The target was chemosensory protein CSP1 from Endopterygota, one of a family of small, largely helical insect proteins. Its sequence, which may represent a single domain, was: MRLIFYSFLIYLAIADERYTTKYDNIDIDAVISTERLLQNYIKCLLDLVVCTEEGSELKKNMPDAIQNDCSKCSDKQKEGSDKLILYLINNKPEYWQLLEEKYDPTGENTKKFIEFKRMMTERTAMYATVSK

The binder was a nanobody, numbered here sequentially along its chain, and it began as: QVQLQESGGGLVQPGGSLRLSCIASGRTLDDYIVGWFRQVPGKERTFVSGIRVARGSPYYVNSVKGRFTISRDRAKNTVYLQMNSLKPEDTAVYYCAATDVDTLDYYWGQGTQVTVSS

Here is the predicted structure of the unmutated complex.
Amino acid sequence: MRLIFYSFLIYLAIADERYTTKYDNIDIDAVISTERLLQNYIKCLLDLVVCTEEGSELKKNMPDAIQNDCSKCSDKQKEGSDKLILYLINNKPEYWQLLEEKYDPTGENTKKFIEFKRMMTERTAMYATVSK
Amino acid sequence: QVQLQESGGGLVQPGGSLRLSCIASGRTLDDYIVGWFRQVPGKERTFVSGIRVARGSPYYVNSVKGRFTISRDRAKNTVYLQMNSLKPEDTAVYYCAATDVDTLDYYWGQGTQVTVSS
Repeated sequence: MRLIFYSFLIYLAIADERYTTKYDNIDIDAVISTERLLQNYIKCLLDLVVCTEEGSELKKNMPDAIQNDCSKCSDKQKEGSDKLILYLINNKPEYWQLLEEKYDPTGENTKKFIEFKRMMTERTAMYATVSK
Repeated sequence: QVQLQESGGGLVQPGGSLRLSCIASGRTLDDYIVGWFRQVPGKERTFVSGIRVARGSPYYVNSVKGRFTISRDRAKNTVYLQMNSLKPEDTAVYYCAATDVDTLDYYWGQGTQVTVSS
């Protein structure tokens, strides 16, 4: 009886800690290359439209992706979010500004993200982009 | 629909200054992020600077930070790009673009030529 209660409590704590991987197969390259699809995705994140199921899941993990280095993400979720964030910063800075205002209003996490990617890229060429 | 008209381009010496204007009609710019883009012949249009008009929040690419200043005059429905310490590499056609903050659609001006040459 007591062991069952301990297992139940541990299960509840673990179950709330990570995001589902059901939508890990989203093709980020297709999203980036398709303006209408990208716009709908960004509108979902900005609360401008009703999200699809997969958009809702990404919206749940977007604050963590920006604010906490995607600590609750799978490796695929982190890889996809990093690719999307870098694309927006470099190619759609006006979309990134709207997301930054909502999810990183101090800009502190955006600075850390860019600096981290620059450090990783000093082994390979990488770009510096938009700043405030 | 918002309509944009750029002005203020021209020929200037290296180290000189120009002030570009982007005047809007049809809609207030308060619902937009206004950006300046530039294009060298044979290359893609690239972002230079932008401002969220309602908030006045500017941002810049690193190559122009400290030399260019974007600002807005909400009463005149106008965005300005003050370009100082101009270099030959700043030579391009400069476009004003308004990005609707709700639809994310772009609306473009016709462009104004900036030439930095001795």

The site lay mostly on the target's helices. One stretch supplied Gln39, Ile42 and Lys43, with Leu48 in a nearby loop. Another ran from Asn91 to Glu101, mixing the acidic Glu94, Glu100 and Glu101 with Pro93, Tyr95, Gln97 and Leu98. All structures and effects on binding described here were computed, from a model's assessment of each predicted interface, and none was measured. Each step altered the best design so far, called the parent.

The first step put glutamate in place of the binder's Asp105, a CDR3 residue that hydrogen-bonded to the target's Gln39. Predicted affinity was essentially unchanged, and the starting design remained the parent. The longer side chain only grazed Gln39, which suggested that the hydrogen bond had contributed little.

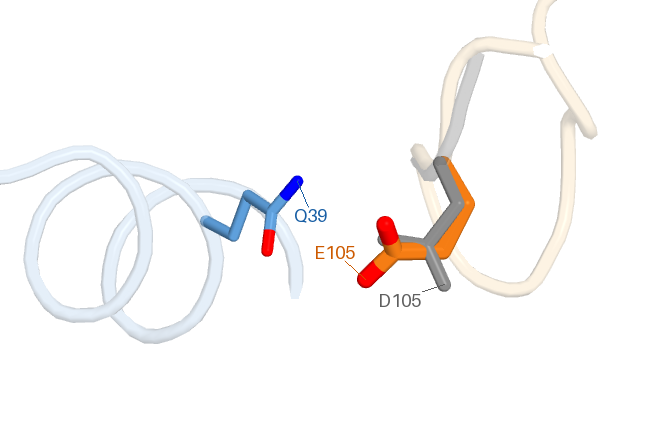
Glutamate in place of Asp105 near the target's Gln39, with the old side chain gray, the new one orange and target residues blue, as in all the close-ups. Throughout, dashed lines are the polar contacts of just the one model drawn; some don't hold up in repeat predictions, and the text doesn't count them.

The second step placed serine at the binder's Arg52, in CDR2, which lay against the target's Leu98 and formed a salt bridge with Glu101. Predicted affinity fell sharply, and the swap was dropped. The model could no longer place the binder with confidence. Serine has neither arginine's long aliphatic stem nor its charge, so it probably forfeited both interactions at once.

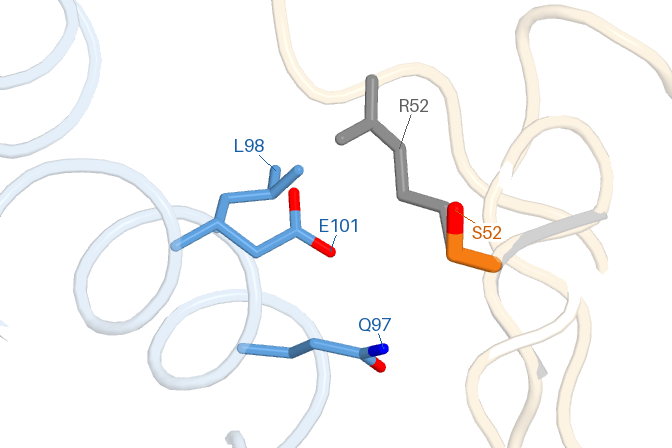
Serine in place of Arg52, laid onto the parent's pose, with the target's Gln97, Leu98 and Glu101.

The third step combined proline in place of Arg52 with three CDR3 swaps: isoleucine for Val101, glutamate for Asp102 and isoleucine for Tyr106. Val101 had rested on the target's Leu98, Asp102 had brushed Lys43 and Leu48, and Tyr106 had lain against Glu94 and Tyr95 while hydrogen-bonding to the former. The variant came out far behind in the prediction and was discarded. No reliable pose emerged. Losing Arg52 might have been enough, given the previous step, but the other swaps could not be cleared.

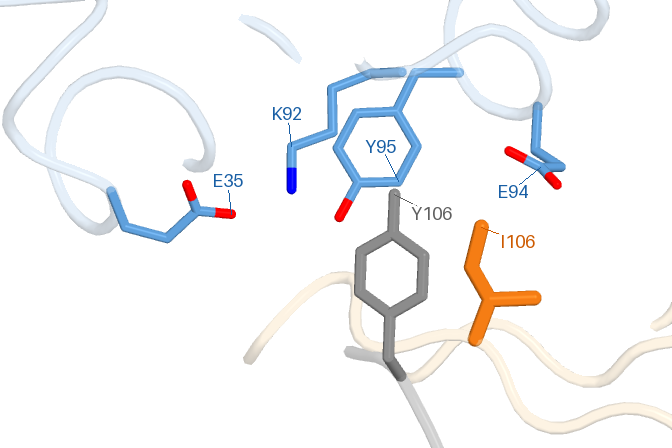
Isoleucine in place of Tyr106, with the target's Glu35, Lys92, Glu94 and Tyr95.

In the fourth step, leucine replaced both Arg55 and Thr99, glutamate replaced Asp102, and phenylalanine replaced Tyr106. Arg55, in CDR2, had formed its own salt bridge with the target's Glu101, while Thr99, in CDR3, had sat against Glu94 and Tyr95. A large drop in predicted affinity left the parent in place. The binding geometry became uncertain. Removing a positive charge and hydroxyl groups plausibly suited this acidic helix poorly, although no swap could be blamed individually.

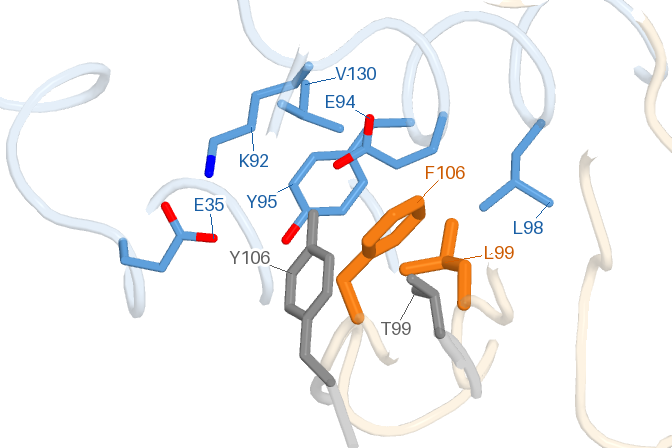
Phenylalanine in place of Tyr106 and leucine in place of Thr99, with target residues including Glu94, Tyr95 and Leu98.

The fifth step introduced threonine in place of Ile33, serine for Tyr59, tyrosine for Asp102 and glycine for Tyr106. Ile33, in CDR1, had nestled against the target's Glu94, Gln97 and Leu98, and Tyr59, in CDR2, had leaned on Gln97 and hydrogen-bonded to it. This design came out plainly behind in the prediction and was not kept. Thr33 and Ser59 only skimmed their former partners, Tyr102 remained peripheral, and Gly106 made no lasting contact. The pose shifted, and the backbone of the binder's Leu104 lost its hydrogen bond to Gln39. Shrinking several side chains together probably left too little surface touching the helix.

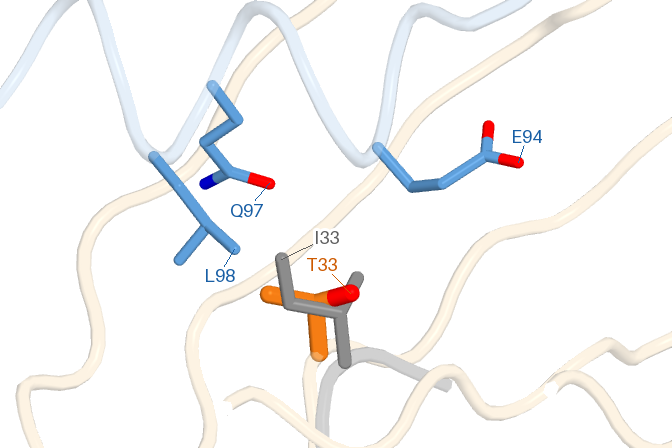
Threonine in place of Ile33, with the target's Glu94, Gln97 and Leu98.

The sixth step tested isoleucine in place of Leu104. This CDR3 leucine fitted among the target's Gln39, Ile42, Lys43 and Tyr95, and its backbone hydrogen-bonded to Gln39 and Tyr95. Predicted affinity fell steeply, so leucine stayed. The model found no dependable arrangement for the complex. Because the two residues are isomers, shape was the likely cause: isoleucine branches next to the backbone, which could spoil both the fit and the loop's hydrogen bonds.

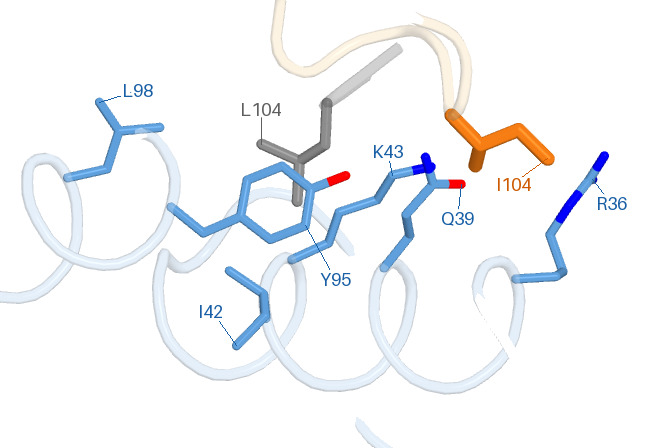
Isoleucine in place of Leu104, laid onto the parent's pose, with target residues including Gln39, Ile42, Lys43 and Tyr95.

The seventh step put serine in place of the same Leu104, between Ile42 and Tyr95 of the target. It too came out far behind in the prediction and was rejected. Again the binder could not be placed reliably. A small polar side chain presumably left the hydrophobic niche unfilled, so the position appeared to need both leucine's bulk and its shape.

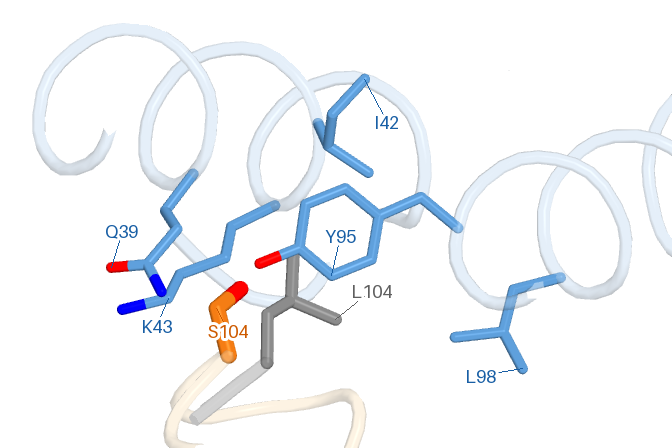
Serine in place of Leu104, laid onto the parent's pose, with the target's Gln39, Ile42, Lys43, Tyr95 and Leu98.

The eighth step tried arginine in place of Tyr106, whose contacts were with the target's Glu94 and Tyr95. Predicted affinity rose clearly, and this variant became the parent. Arg106 formed a salt bridge with Glu94 and a hydrogen bond to the backbone of Asn91, while the binder's Thr99 gained a hydrogen bond to Glu94. These polar interactions apparently outweighed both the loss of the ring and the nearness of the target's positively charged Lys92.

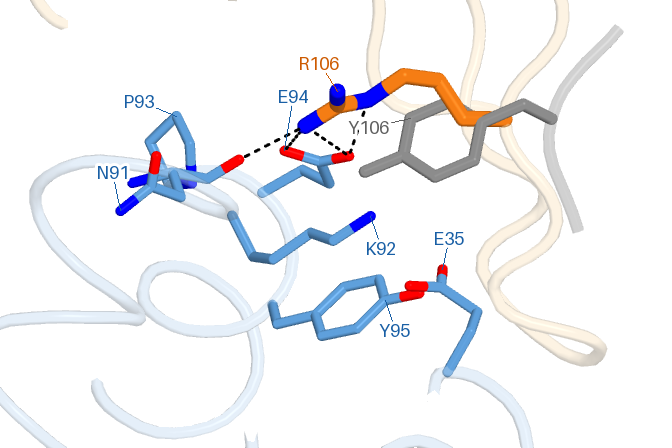
Arginine in place of Tyr106, with target residues including Asn91, Lys92, Glu94 and Tyr95.

The ninth step brought glycine in place of Arg55, isoleucine for both Tyr59 and Leu104, and glutamate for Asp102. Arg55 still paired with the target's Glu101, Tyr59 now lay against Gln97 and Val130, and the other two kept their earlier contacts. The prediction put the variant far behind, and it was set aside. Its pose was unresolved. Isoleucine at 104 had already been damaging alone, so this result said little about its companions.

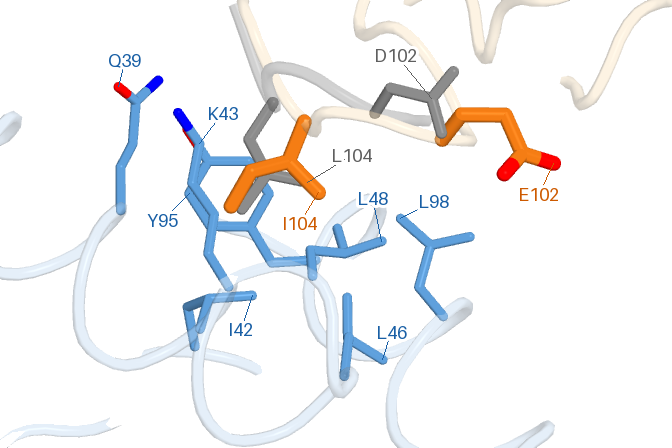
Isoleucine in place of Leu104 and glutamate in place of Asp102, with target residues including Ile42, Lys43, Leu48 and Tyr95.

The tenth step used valine in place of Pro58, lysine for Tyr59, and serine for both Thr99 and Asp102. Pro58, in CDR2, had only glancing contact with the target's Val130 and Lys132, while Thr99 held Glu94. Predicted affinity stayed about level, and the parent was retained. Lys59 kept contact with Gln97 and formed a salt bridge with Glu100, Ser99 preserved the hydrogen bond to Glu94, Val58 had no steady partner, and Ser102 stayed marginal. The binder's Ser57 gained hydrogen bonds to Gln97 and Glu101, but Leu104 lost its bond to Gln39. Gains and losses may have cancelled.

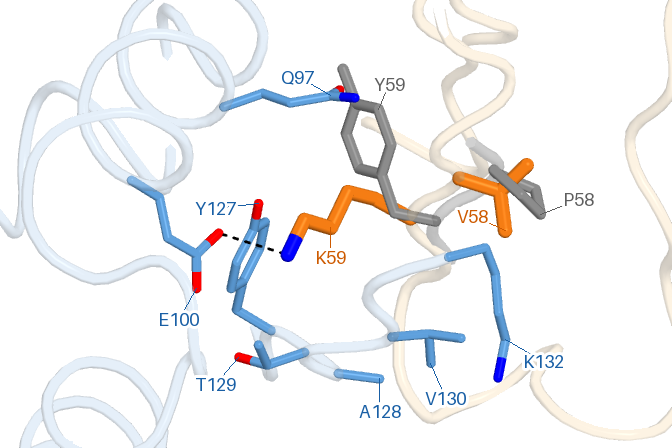
Lysine in place of Tyr59 and valine in place of Pro58, with target residues including Gln97, Glu100, Val130 and Lys132.

In the eleventh step, tyrosine took the place of Arg52, glycine of Pro58, leucine of Tyr59 and valine of Leu104. Arg52 had been paired with the target's Glu101, the next two had lain near Val130, and Leu104 had filled its niche. Predicted affinity dropped a long way, and nothing was carried forward. There was no trustworthy pose to inspect. Either the lost charge at 52 or the shorter, beta-branched residue at 104 could have accounted for it.

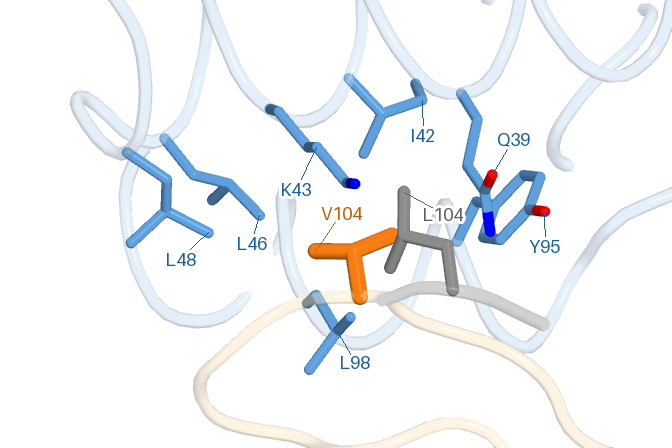
Valine in place of Leu104, with target residues including Gln39, Ile42, Lys43 and Tyr95.

The twelfth step set valine in place of both Tyr59 and Thr103, phenylalanine in place of Asp102, and serine in place of Leu104. Thr103, in CDR3, had hydrogen-bonded through its backbone to the target's Lys43, and the others had their contacts as before. The design came out well behind in the prediction and was abandoned. The model settled on no convincing complex. Serine at 104 was the likeliest cause, having had this effect alone.

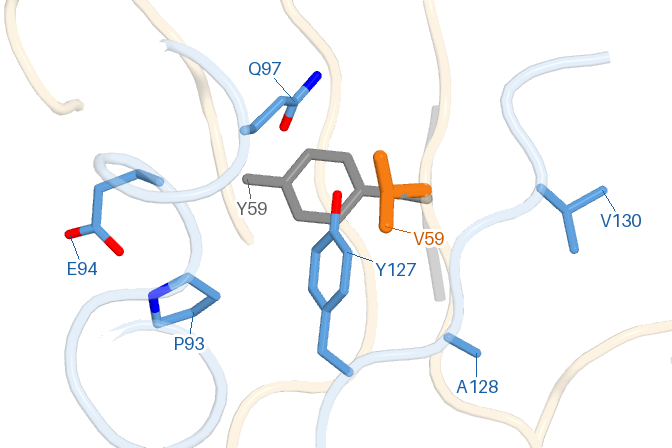
Valine in place of Tyr59, with target residues including Gln97 and Val130.

The thirteenth step returned to glutamate in place of Asp105, which in this parent only brushed the target's Gln39. The prediction scarcely moved, and the parent stood. Glu105 touched Gln39 just as lightly, consistent with a position at the rim that accepted either acid.

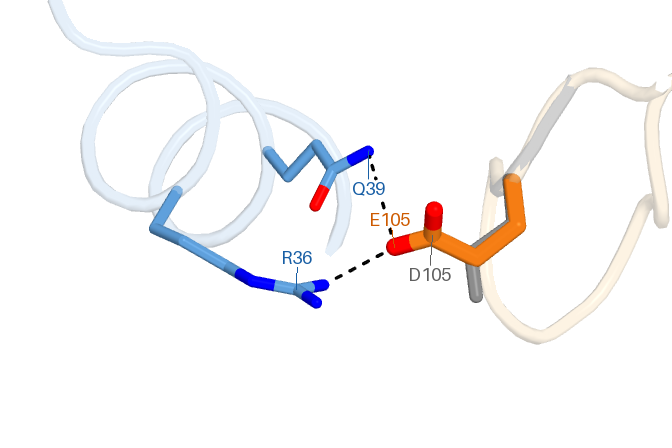
Glutamate in place of Asp105, with the target's Arg36 and Gln39.

The fourteenth step put threonine in place of Pro58, at the fringe of the target's Val130 and Lys132. Predicted affinity held steady, so the swap was not adopted. Thr58 grazed Ala128 and Val130, and the binder's Ser57 and Tyr59 each gained a hydrogen bond to Glu101. The contacts did not explain why these bonds brought no benefit.

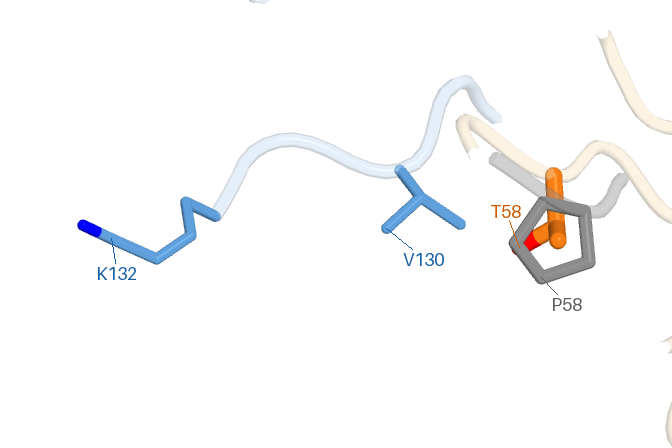
Threonine in place of Pro58, with the target's Val130 and Lys132.

The fifteenth step combined glycine in place of Ala54, threonine for Pro58, arginine for Tyr59 and glutamate for Asp105. Ala54, in CDR2, had no regular partner, Pro58 and Asp105 were peripheral, and Tyr59 rested on the target's Gln97 and Val130. The variant came out clearly ahead in the prediction and became the parent. Arg59 stayed against Gln97 and formed salt bridges with both Glu100 and Glu101, while Ser57 gained hydrogen bonds to Gln97 and Glu101. Gly54 remained clear of the target, Thr58 skimmed Lys132, and Glu105 skimmed Gln39. Arginine's reach to both acids, where lysine had paired only with Glu100, offered a plausible reason. The swaps at 58 and 105 had been neutral alone, but neither Arg59 nor Gly54 was isolated, so the gain belonged to the set.

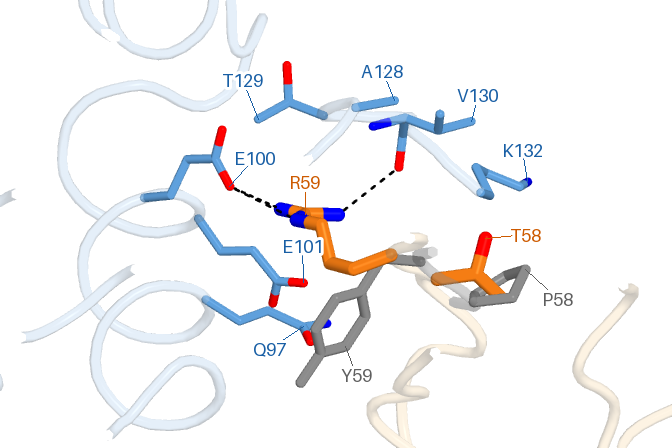
Arginine in place of Tyr59 and threonine in place of Pro58, with target residues including Gln97, Glu100, Glu101 and Lys132.

The sixteenth step tried asparagine in place of Thr58, which lightly touched the target's Lys132. Predicted affinity was about the same, and threonine remained. Asn58 made only slight contact with Gln97, again suggesting that this side chain mattered little.

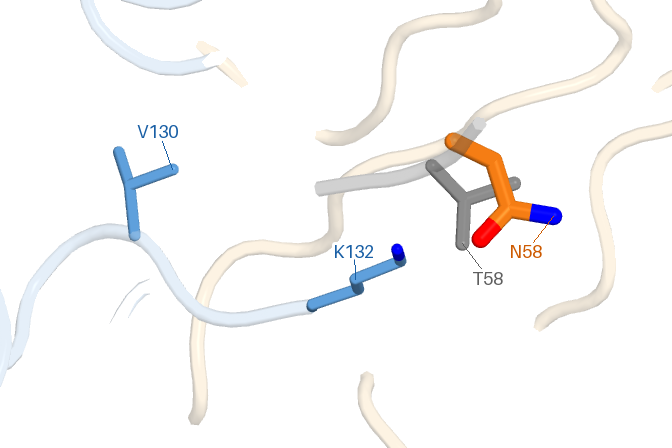
Asparagine in place of Thr58, with the target's Val130 and Lys132.

The best design was therefore that of the fifteenth step, carrying Gly54, Thr58, Arg59, Glu105 and Arg106. It came out far ahead of the start in the prediction, with a confidently modelled interface. Its sequence was: QVQLQESGGGLVQPGGSLRLSCIASGRTLDDYIVGWFRQVPGKERTFVSGIRVGRGSTRYVNSVKGRFTISRDRAKNTVYLQMNSLKPEDTAVYYCAATDVDTLERYWGQGTQVTVSS

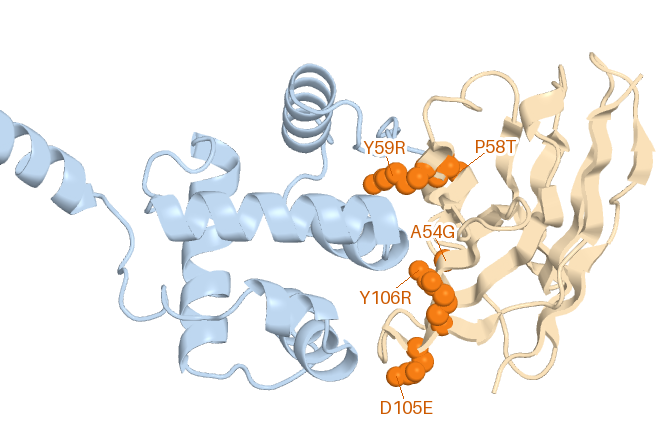
The whole final complex, with the target pale blue, the binder pale orange and the side chains that differ from the start as orange spheres.

Overall, the predictions favored long, positively charged binder side chains along the target's acidic helix, with Arg52 at Glu101 and Arg106 at Glu94. Arg55 and Arg59 extended this pattern to Glu101 and Glu100, though neither was tested alone. The predictions also favored leucine specifically at 104, against the target's Ile42 and Tyr95. In the best model, the binder's Ile33 and Val101 covered Leu98, its framework residues Phe37 and Phe47 met Pro93, and small hydroxyl residues at 57 and 99 supplied hydrogen bonds. Positions 58 and 105 tolerated the alternatives tried. The changes to avoid, on this computed evidence, were removing Arg52, placing a small or beta-branched residue at 104, and shrinking several contacting side chains at once.